User: The target is an MRH domain-containing protein from Rhabditomorpha, and the binder is a 63-residue minibinder.

Target: MISDADEIRKEFTEINNQISNIDRQIRESEQFMEHDYGEDMAWAALKGQCYELDEMQYTYKICPFDKTVQKEKNGYGETSLGNWKEWSGGSGADKYKKQKYEDGQQCWNGPKRSTEVVIECGEETKLLEATEPAKCEYRFRMQTPAACNDPEKEPAHTEL

Starting binder: SREERKARITKLIEMFSYWYDKDKAKDDNPPAGDSKEQRVMRRAAIEVLAALIALMTKNYNML

Predicted starting complex, target first:
């Protein structure tokens, strides 16, 4: 009697766990597939990665397709500088030159923090520069091999 | 529902198959500018997704 009820409850818990795991796996796969990774899928290499730049007072971090943050080296916690919004480089081949991250932590006397990320071709993926050109508006500059799949973007040095 | 899950999994498998075939074609004929690090990271991401889809399909069929 009691052992039968315990077994039924255990089986119900197992089924619910299996359903929850399947639903999570489906959602994770859908989220991975949602992003525009370019025609060659080169930008998929950056999904799920984070890149940091250490400066005197702050460490800046970008997790492509996710977030930008600022961490005080001597403090706790992170300040959100924005959440993934869109490719913002324009149209055509220029589309992938910039990313926009918005709706970061509210600035006390300003807007919610946001970040514009400017991306260059490079041999490694690195966060090269982080500045705040306007109050609570951040600009990151990074390089990555993913940006090198468009050779028409940078005319080669012509030797004659 | 079971039918909704099946439809979502089927769509993911189709999207994955398309993506996988394109990546494999690049592996056979690499485009100019495709670095070794970029290929390794792309392949790793594809393999993780393939494993996730395989696990989803197995667990769904066990229900």
């Amino acid at each position: 009697m009691i052992s039968d009820a315990d077994e039924i409850r255990k089986e119900f818990t197992e089924i619910n766990n299996q359903i929850s795991n399947i639903d999570r796996q489906i959602r994770e796969s859908e989220q991975f597939m949602e992003h525009d990774y370019g025609e060659d899928m080169a930008w998929a290499a950056l999904k799920g990665q984070c890149y940091e730049l250490d400066e005197m007072q702050y460490t800046y971090k970008i997790c492509p397709f996710d977030k930008t943050v600022q961490k005080e080296k001597n403090g706790y916690g992170e300040t959100s500088l924005g959440n993934w919004k869109e490719w913002s480089g324009g149209s055509g081949a220029d589309k992938y030159k910039k990313q926009k991250y918005e709706d970061g932590q509210q600035c006390w006397n300003g807007p919610k923090r946001s970040t514009e990320v400017v991306i260059e071709c490079g041999e490694e993926t690195k966060l090269l520069e982080a500045t705040e050109p306007a109050k609570c508006e951040y600009r990151f500059r990074m390089q990555t091999p993913a940006a090198c799949n468009d050779p028409e973007k940078e005319p080669a040095h012509t030797e004659l | 529902s079971r039918e909704e899950r099946k439809a979502r999994i089927t769509k993911l498998i189709e999207m994955f198959s398309y993506w996988y075939d394109k990546d494999k074609a690049k592996d056979d004929n690499p485009p100019a500018g495709d670095s070794k690090e970029q290929r390794v990271m792309r392949r790793a991401a594809i393999e993780v997704l393939a494993a996730l889809i395989a696990l989803m399909t197995k667990n769904y069929n066990m229900l």

Where do they meet?

Reply: The binder's two helices lie along a target helix bearing Ile22, Ile26, Phe32 and Met33, and reach a loop holding target Asp40 and Met41. All structures here are computed models, and the outcomes are predictions drawn from them, not measurements.

User: What does R39K+M41L do?

Reply: In binder helix 2, Arg39 has no steady contact and Met41 rests on target Ala45. The candidate ranks far higher and becomes the parent sequence. The binder shifts, placing Leu41 against target Pro145 and Ala146, and Phe16 against target Ser29, Phe32 and Met33. Lys39 stays free. The new hydrophobic packing may explain the gain, though neither substitution can be credited alone.

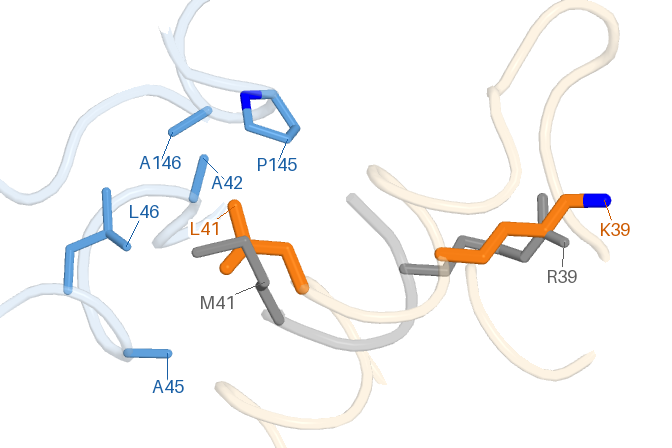
R39K+M41L is shown near target Pro145 and Ala146, with the old binder overlaid on the new pose, old side chains gray, new ones orange and target residues blue. Only one of the repeated predictions is pictured each time, with dashes for its possible hydrogen bonds; only those that persist from model to model count as bonds in the text.

User: How about A32R+L49P?

Reply: Binder Ala32, in the loop, has no steady partner, while Leu49 in helix 2 grazes target Met41. The pair is predicted to be very harmful. Neither new residue holds the target, and proline probably disrupts the helix.

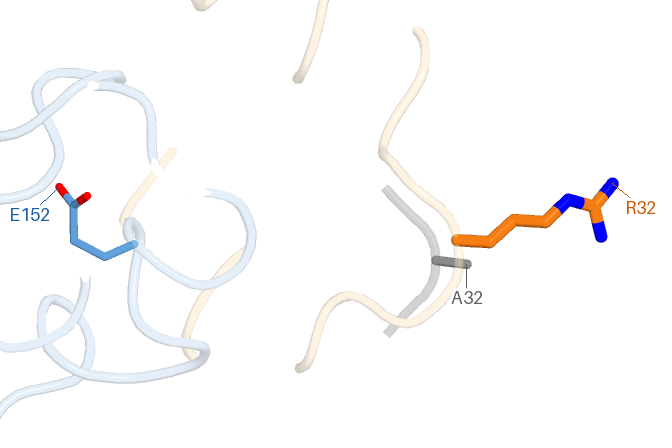
A32R is shown with target Glu152.

User: And S17I+L55K?

Reply: Binder Ser17 in helix 1 makes no lasting contact, and Leu55 in helix 2 leans on target Gln25. This candidate ranks far lower. Ile17 finds no partner and Lys55 still meets target Gln25, but the binder moves and its Phe16 loses its packing, a plausible cause.

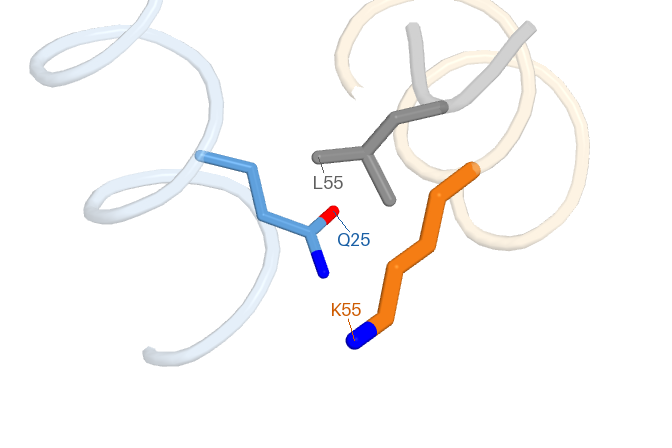
L55K appears beside target Gln25, with the old binder overlaid on the new pose.

User: What happens with Q38W+A44I?

Reply: In helix 2, binder Gln38 lies against target Pro145 and Cys148, and binder Ala44 brushes target Ala45. Together the substitutions are predicted to impair binding greatly. Trp38 covers target Ala45, Leu46, Pro145 and Ala146, while Ile44 has no steady contact. The added bulk may force the accompanying shift, which detaches binder Phe16.

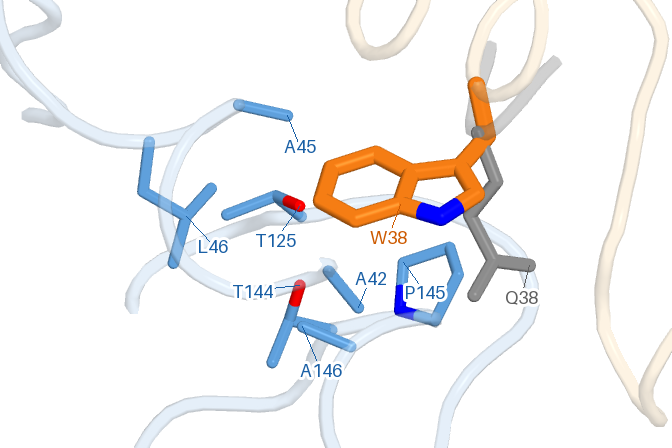
Q38W is shown near target Ala45, Leu46 and Pro145, with the old binder overlaid on the new pose.

User: What about M15I+A45S?

Reply: Binder Met15 in helix 1 sits against target Met33, and binder Ala45 in helix 2 skims target Met41, Ala44 and Ala45. The candidate ranks much lower. No reliable pose emerges, so contacts cannot explain why.

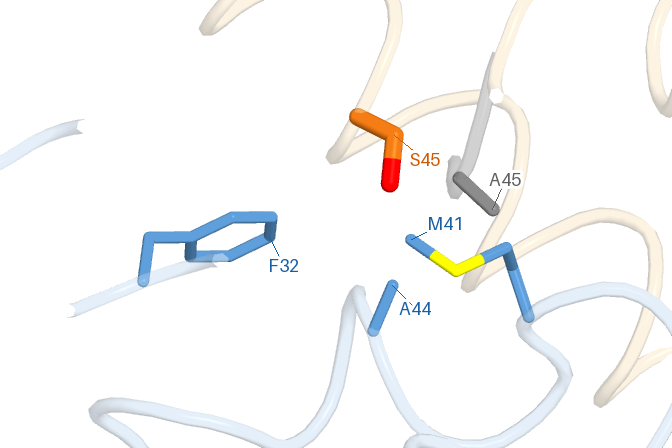
A45S is overlaid on the parent's pose near target Phe32, Met41 and Ala44.

User: What does R8E do?

Reply: Binder Arg8 in helix 1 lies on target Ile26 and forms a salt bridge with target Glu30. Reversing its charge is predicted to be very harmful. The resulting pose is uncertain, but glutamate would presumably replace attraction with repulsion.

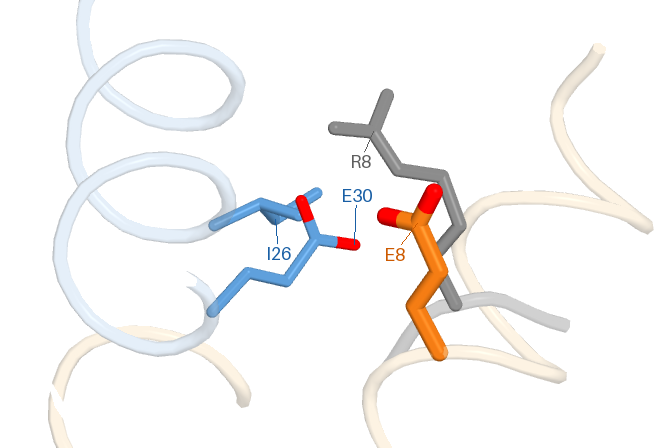
R8E is overlaid on the parent's pose beside target Ile26 and Glu30.

User: And L63V?

Reply: Leu63, at the binder's tip, touches target Ile22. Valine ranks far lower. The binder cannot be placed with confidence, so it is only a guess that the shorter side chain lacks the necessary reach.

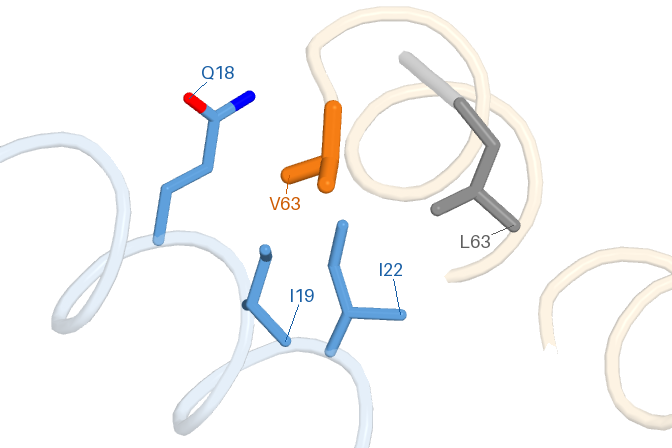
L63V is overlaid on the parent's pose near target Gln18, Ile19 and Ile22.

User: How does D23L fare?

Reply: Binder Asp23 in helix 1 sits near another negative charge, target Asp40. The substitution is predicted to be helpful and joins the parent sequence. Leu23 nestles against target Asp40 and Met41, probably relieving repulsion while adding nonpolar contact.

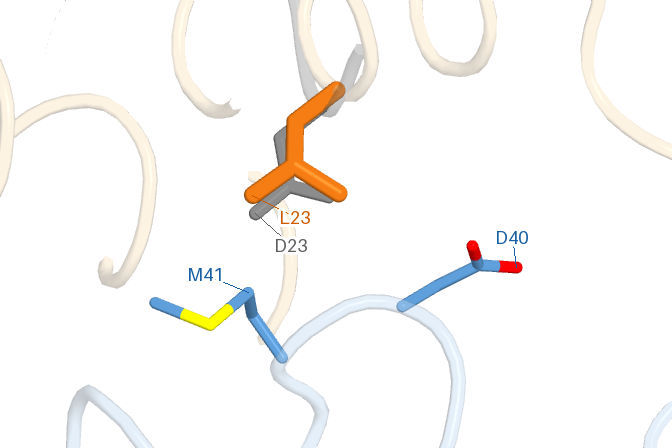
D23L is shown with target Asp40 and Met41.

User: What about W19Y+L23E?

Reply: Binder Trp19 and Leu23 both contact target Asp40 and Met41 from helix 1. This pair is predicted to impair binding severely. Tyr19 touches target Met33 and Met41, while Glu23 puts negative charge back beside target Asp40. Repulsion is a likely contributor, though the smaller ring may matter too.

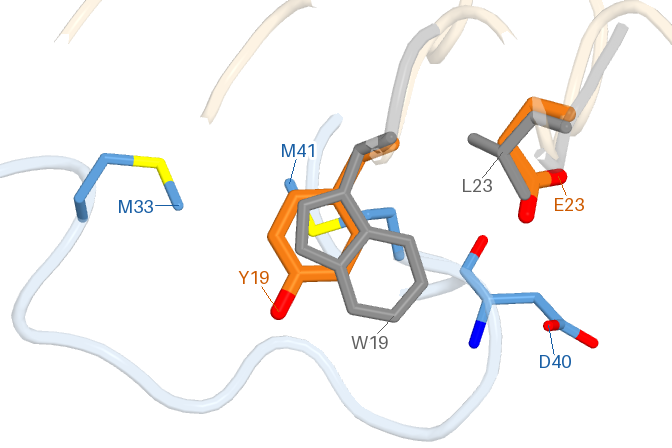
W19Y+L23E appears with target Met33, Asp40 and Met41.

User: And L41Y+L55Y?

Reply: Binder Leu41 rests on target Pro145 and Ala146, and binder Leu55 on target Gln25. The candidate ranks far lower. Tyr41 keeps leucine's partners, adds target Leu46 and hydrogen-bonds to target Thr125, but Tyr55 hardly reaches Gln25. Binder Lys22 loses its salt bridge to target Asp40, and binder Leu23 leaves target Met41. Fitting the larger rings may cost more than it gains.

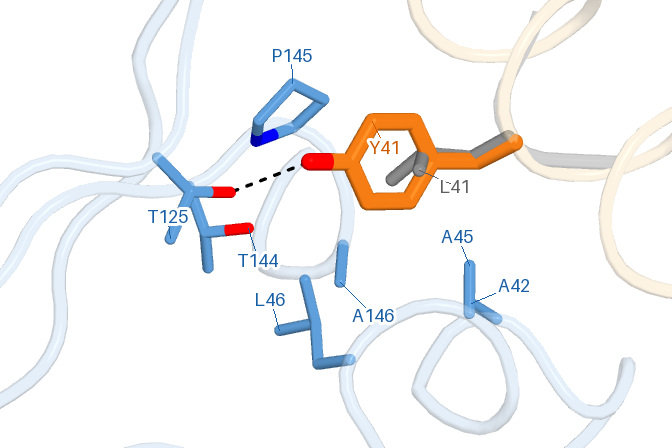
L41Y is shown among target Leu46, Thr125, Pro145 and Ala146.

User: What happens with V40L+L41M?

Reply: Binder Val40 in helix 2 has no steady contact, while its neighbor Leu41 meets target Pro145 and Ala146. This candidate ranks higher and becomes the parent sequence. Leu40 reaches target Pro145, and the restored binder Met41 keeps leucine's partners and adds target Ala42. Target Asp40 also trades its salt bridge with binder Lys22 for one with binder Arg42. The longer side chains may jointly cover this patch better.

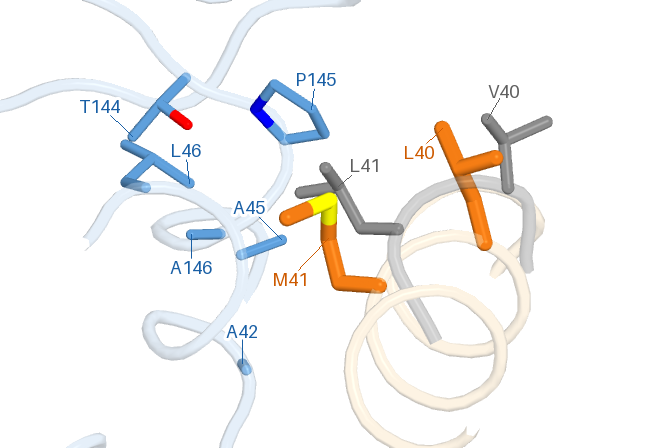
V40L+L41M appears with target Ala42, Pro145 and Ala146.

User: How about K36E+V48L?

Reply: In helix 2, binder Lys36 grazes target Glu123, and binder Val48 fits against target Phe32 and Ala45. The pair is predicted to be harmful. Glu36 has no steady partner, Leu48 keeps only target Phe32, and binder Leu40 leaves target Pro145. Leucine may fit poorly, or target Glu123 may repel the new acid.

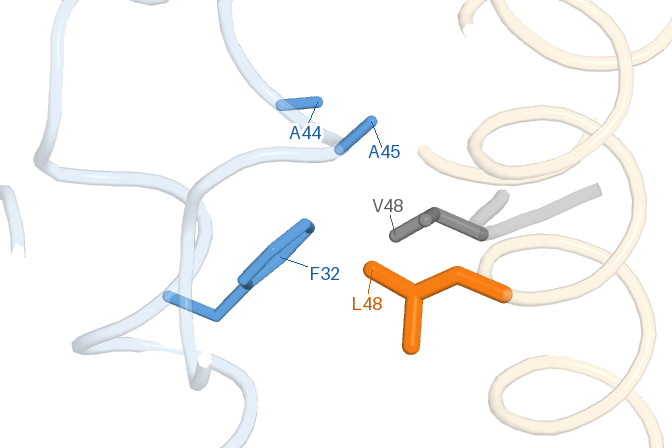
V48L is shown with target Phe32, Ala44 and Ala45.

User: What does E37L+L63M do?

Reply: Binder Glu37 in helix 2 touches target Pro145 and Cys148, near the like charge of target Glu123. Binder Leu63 meets target Ile22. The pair is predicted to be harmless but brings no gain, so the parent sequence stays. Leu37 contacts target Glu123, Pro145 and Cys148, while Met63 only brushes Ile22 and binder Leu40 loses its contact. Gains and losses may cancel.

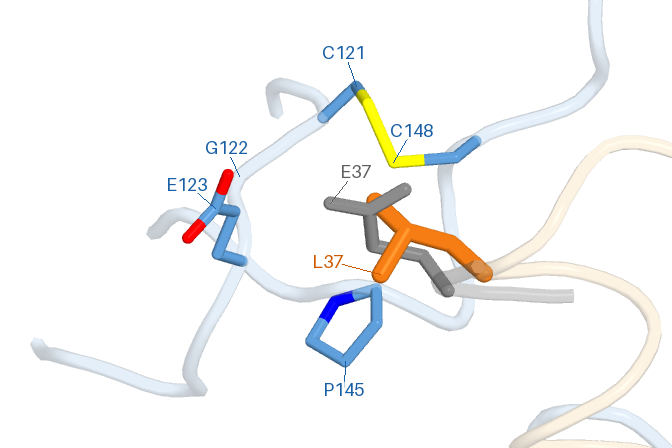
E37L appears with target Glu123, Pro145 and Cys148.

User: And A45L?

Reply: Binder Ala45 now sits against target Met41. Leucine ranks lower. It keeps that contact and adds target Ala44, but binder Leu23 parts from target Met41, and binder Glu37 from target Cys148. A larger residue here may disturb the surrounding fit.

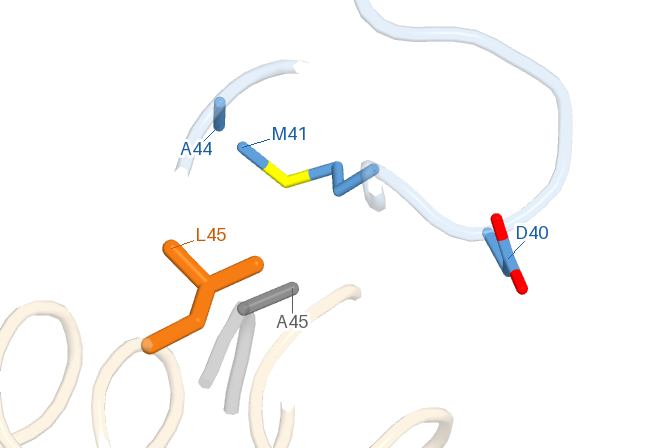
A45L is shown with target Asp40, Met41 and Ala44.

User: What about A45Q+L55F?

Reply: Binder Ala45 and Leu55 contact target Met41 and Gln25, respectively. These substitutions are predicted to impair binding greatly. Gln45 hydrogen-bonds to the backbone of target Met41 and Ala42, but Phe55 has no steady contact and binder Phe16 leaves target Phe32. Crowding at position 45, lost packing at 55, or both could be responsible.

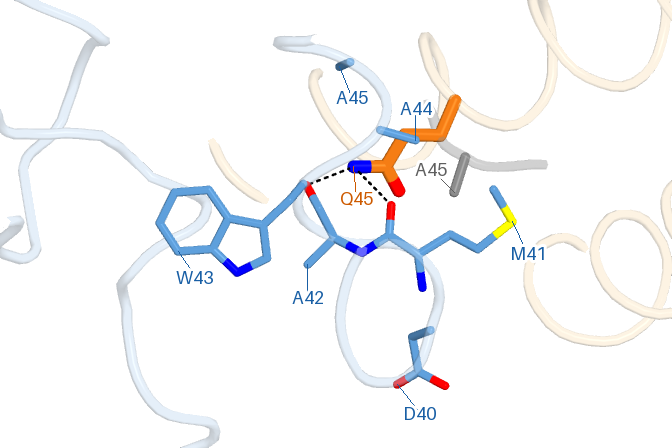
A45Q appears with target Met41, Ala42 and their neighbors.

User: How does G33I+L63I fare?

Reply: Binder Gly33 in the loop skims target Asp150, and binder Leu63 rests on target Ile22. The candidate ranks about the same and is not carried forward. Ile33 has no steady partner, Ile63 grazes target Ile22, and binder Arg42 loses its salt bridge. The contacts do not explain why these losses are tolerated.

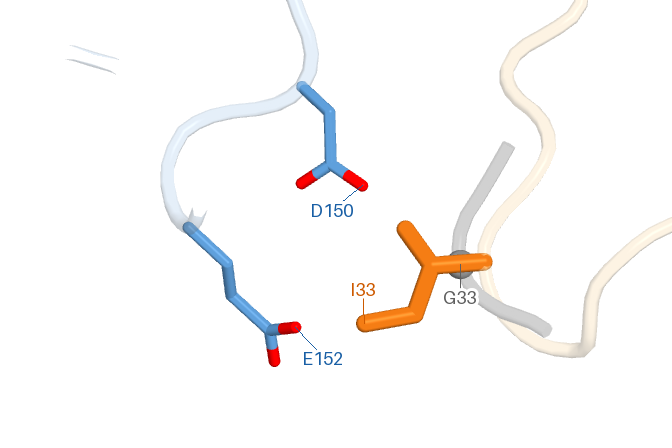
G33I is shown with target Asp150 and Glu152.

User: Which design ranks highest overall?

Reply: The one carrying D23L+R39K+V40L, with position 41 back at methionine. It ranks far above the start, and its interface is predicted with confidence.

Its sequence: SREERKARITKLIEMFSYWYDKLKAKDDNPPAGDSKEQKLMRRAAIEVLAALIALMTKNYNML

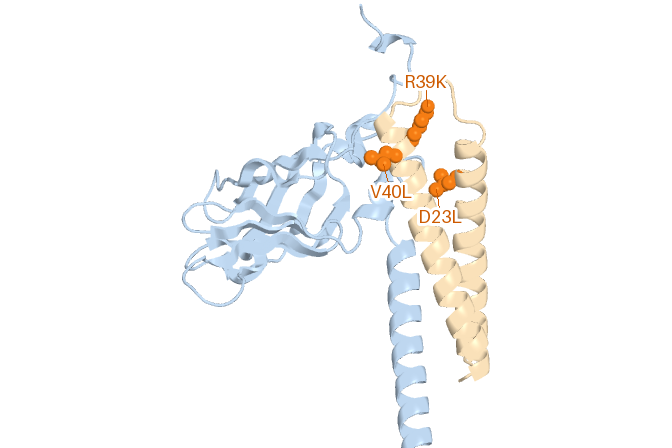
The whole complex shows the target in pale blue and the binder in pale orange, with side chains that differ from the start as orange spheres.

User: What does this target want from a binder?

Reply: The predictions favor a long hydrophobic face edged with positive charge. Binder Ile9, Leu12, Met15, Phe16, Val48 and Leu52 cover the surface around target Ile26, Phe32 and Met33, while binder Leu55 and Leu63 reach target Gln25 and Ile22. Binder Arg5 and Arg8 pair with target Asp23 and Glu30, and binder Lys26 and Arg42 with target Asp40.

They also favor binder Trp19, a nonpolar Leu23 and a small Ala45 around target Met41, with flexible nonpolar side chains at binder positions 40 and 41 against target Pro145. They disfavor acids at binder positions 8 and 23, bulk at 45 and valine at 63. Judging only from paired substitutions, they also disfavor proline within helix 2, large rings at 38 and 41, and replacing Leu55. A new local contact often fails to help when packing elsewhere is lost.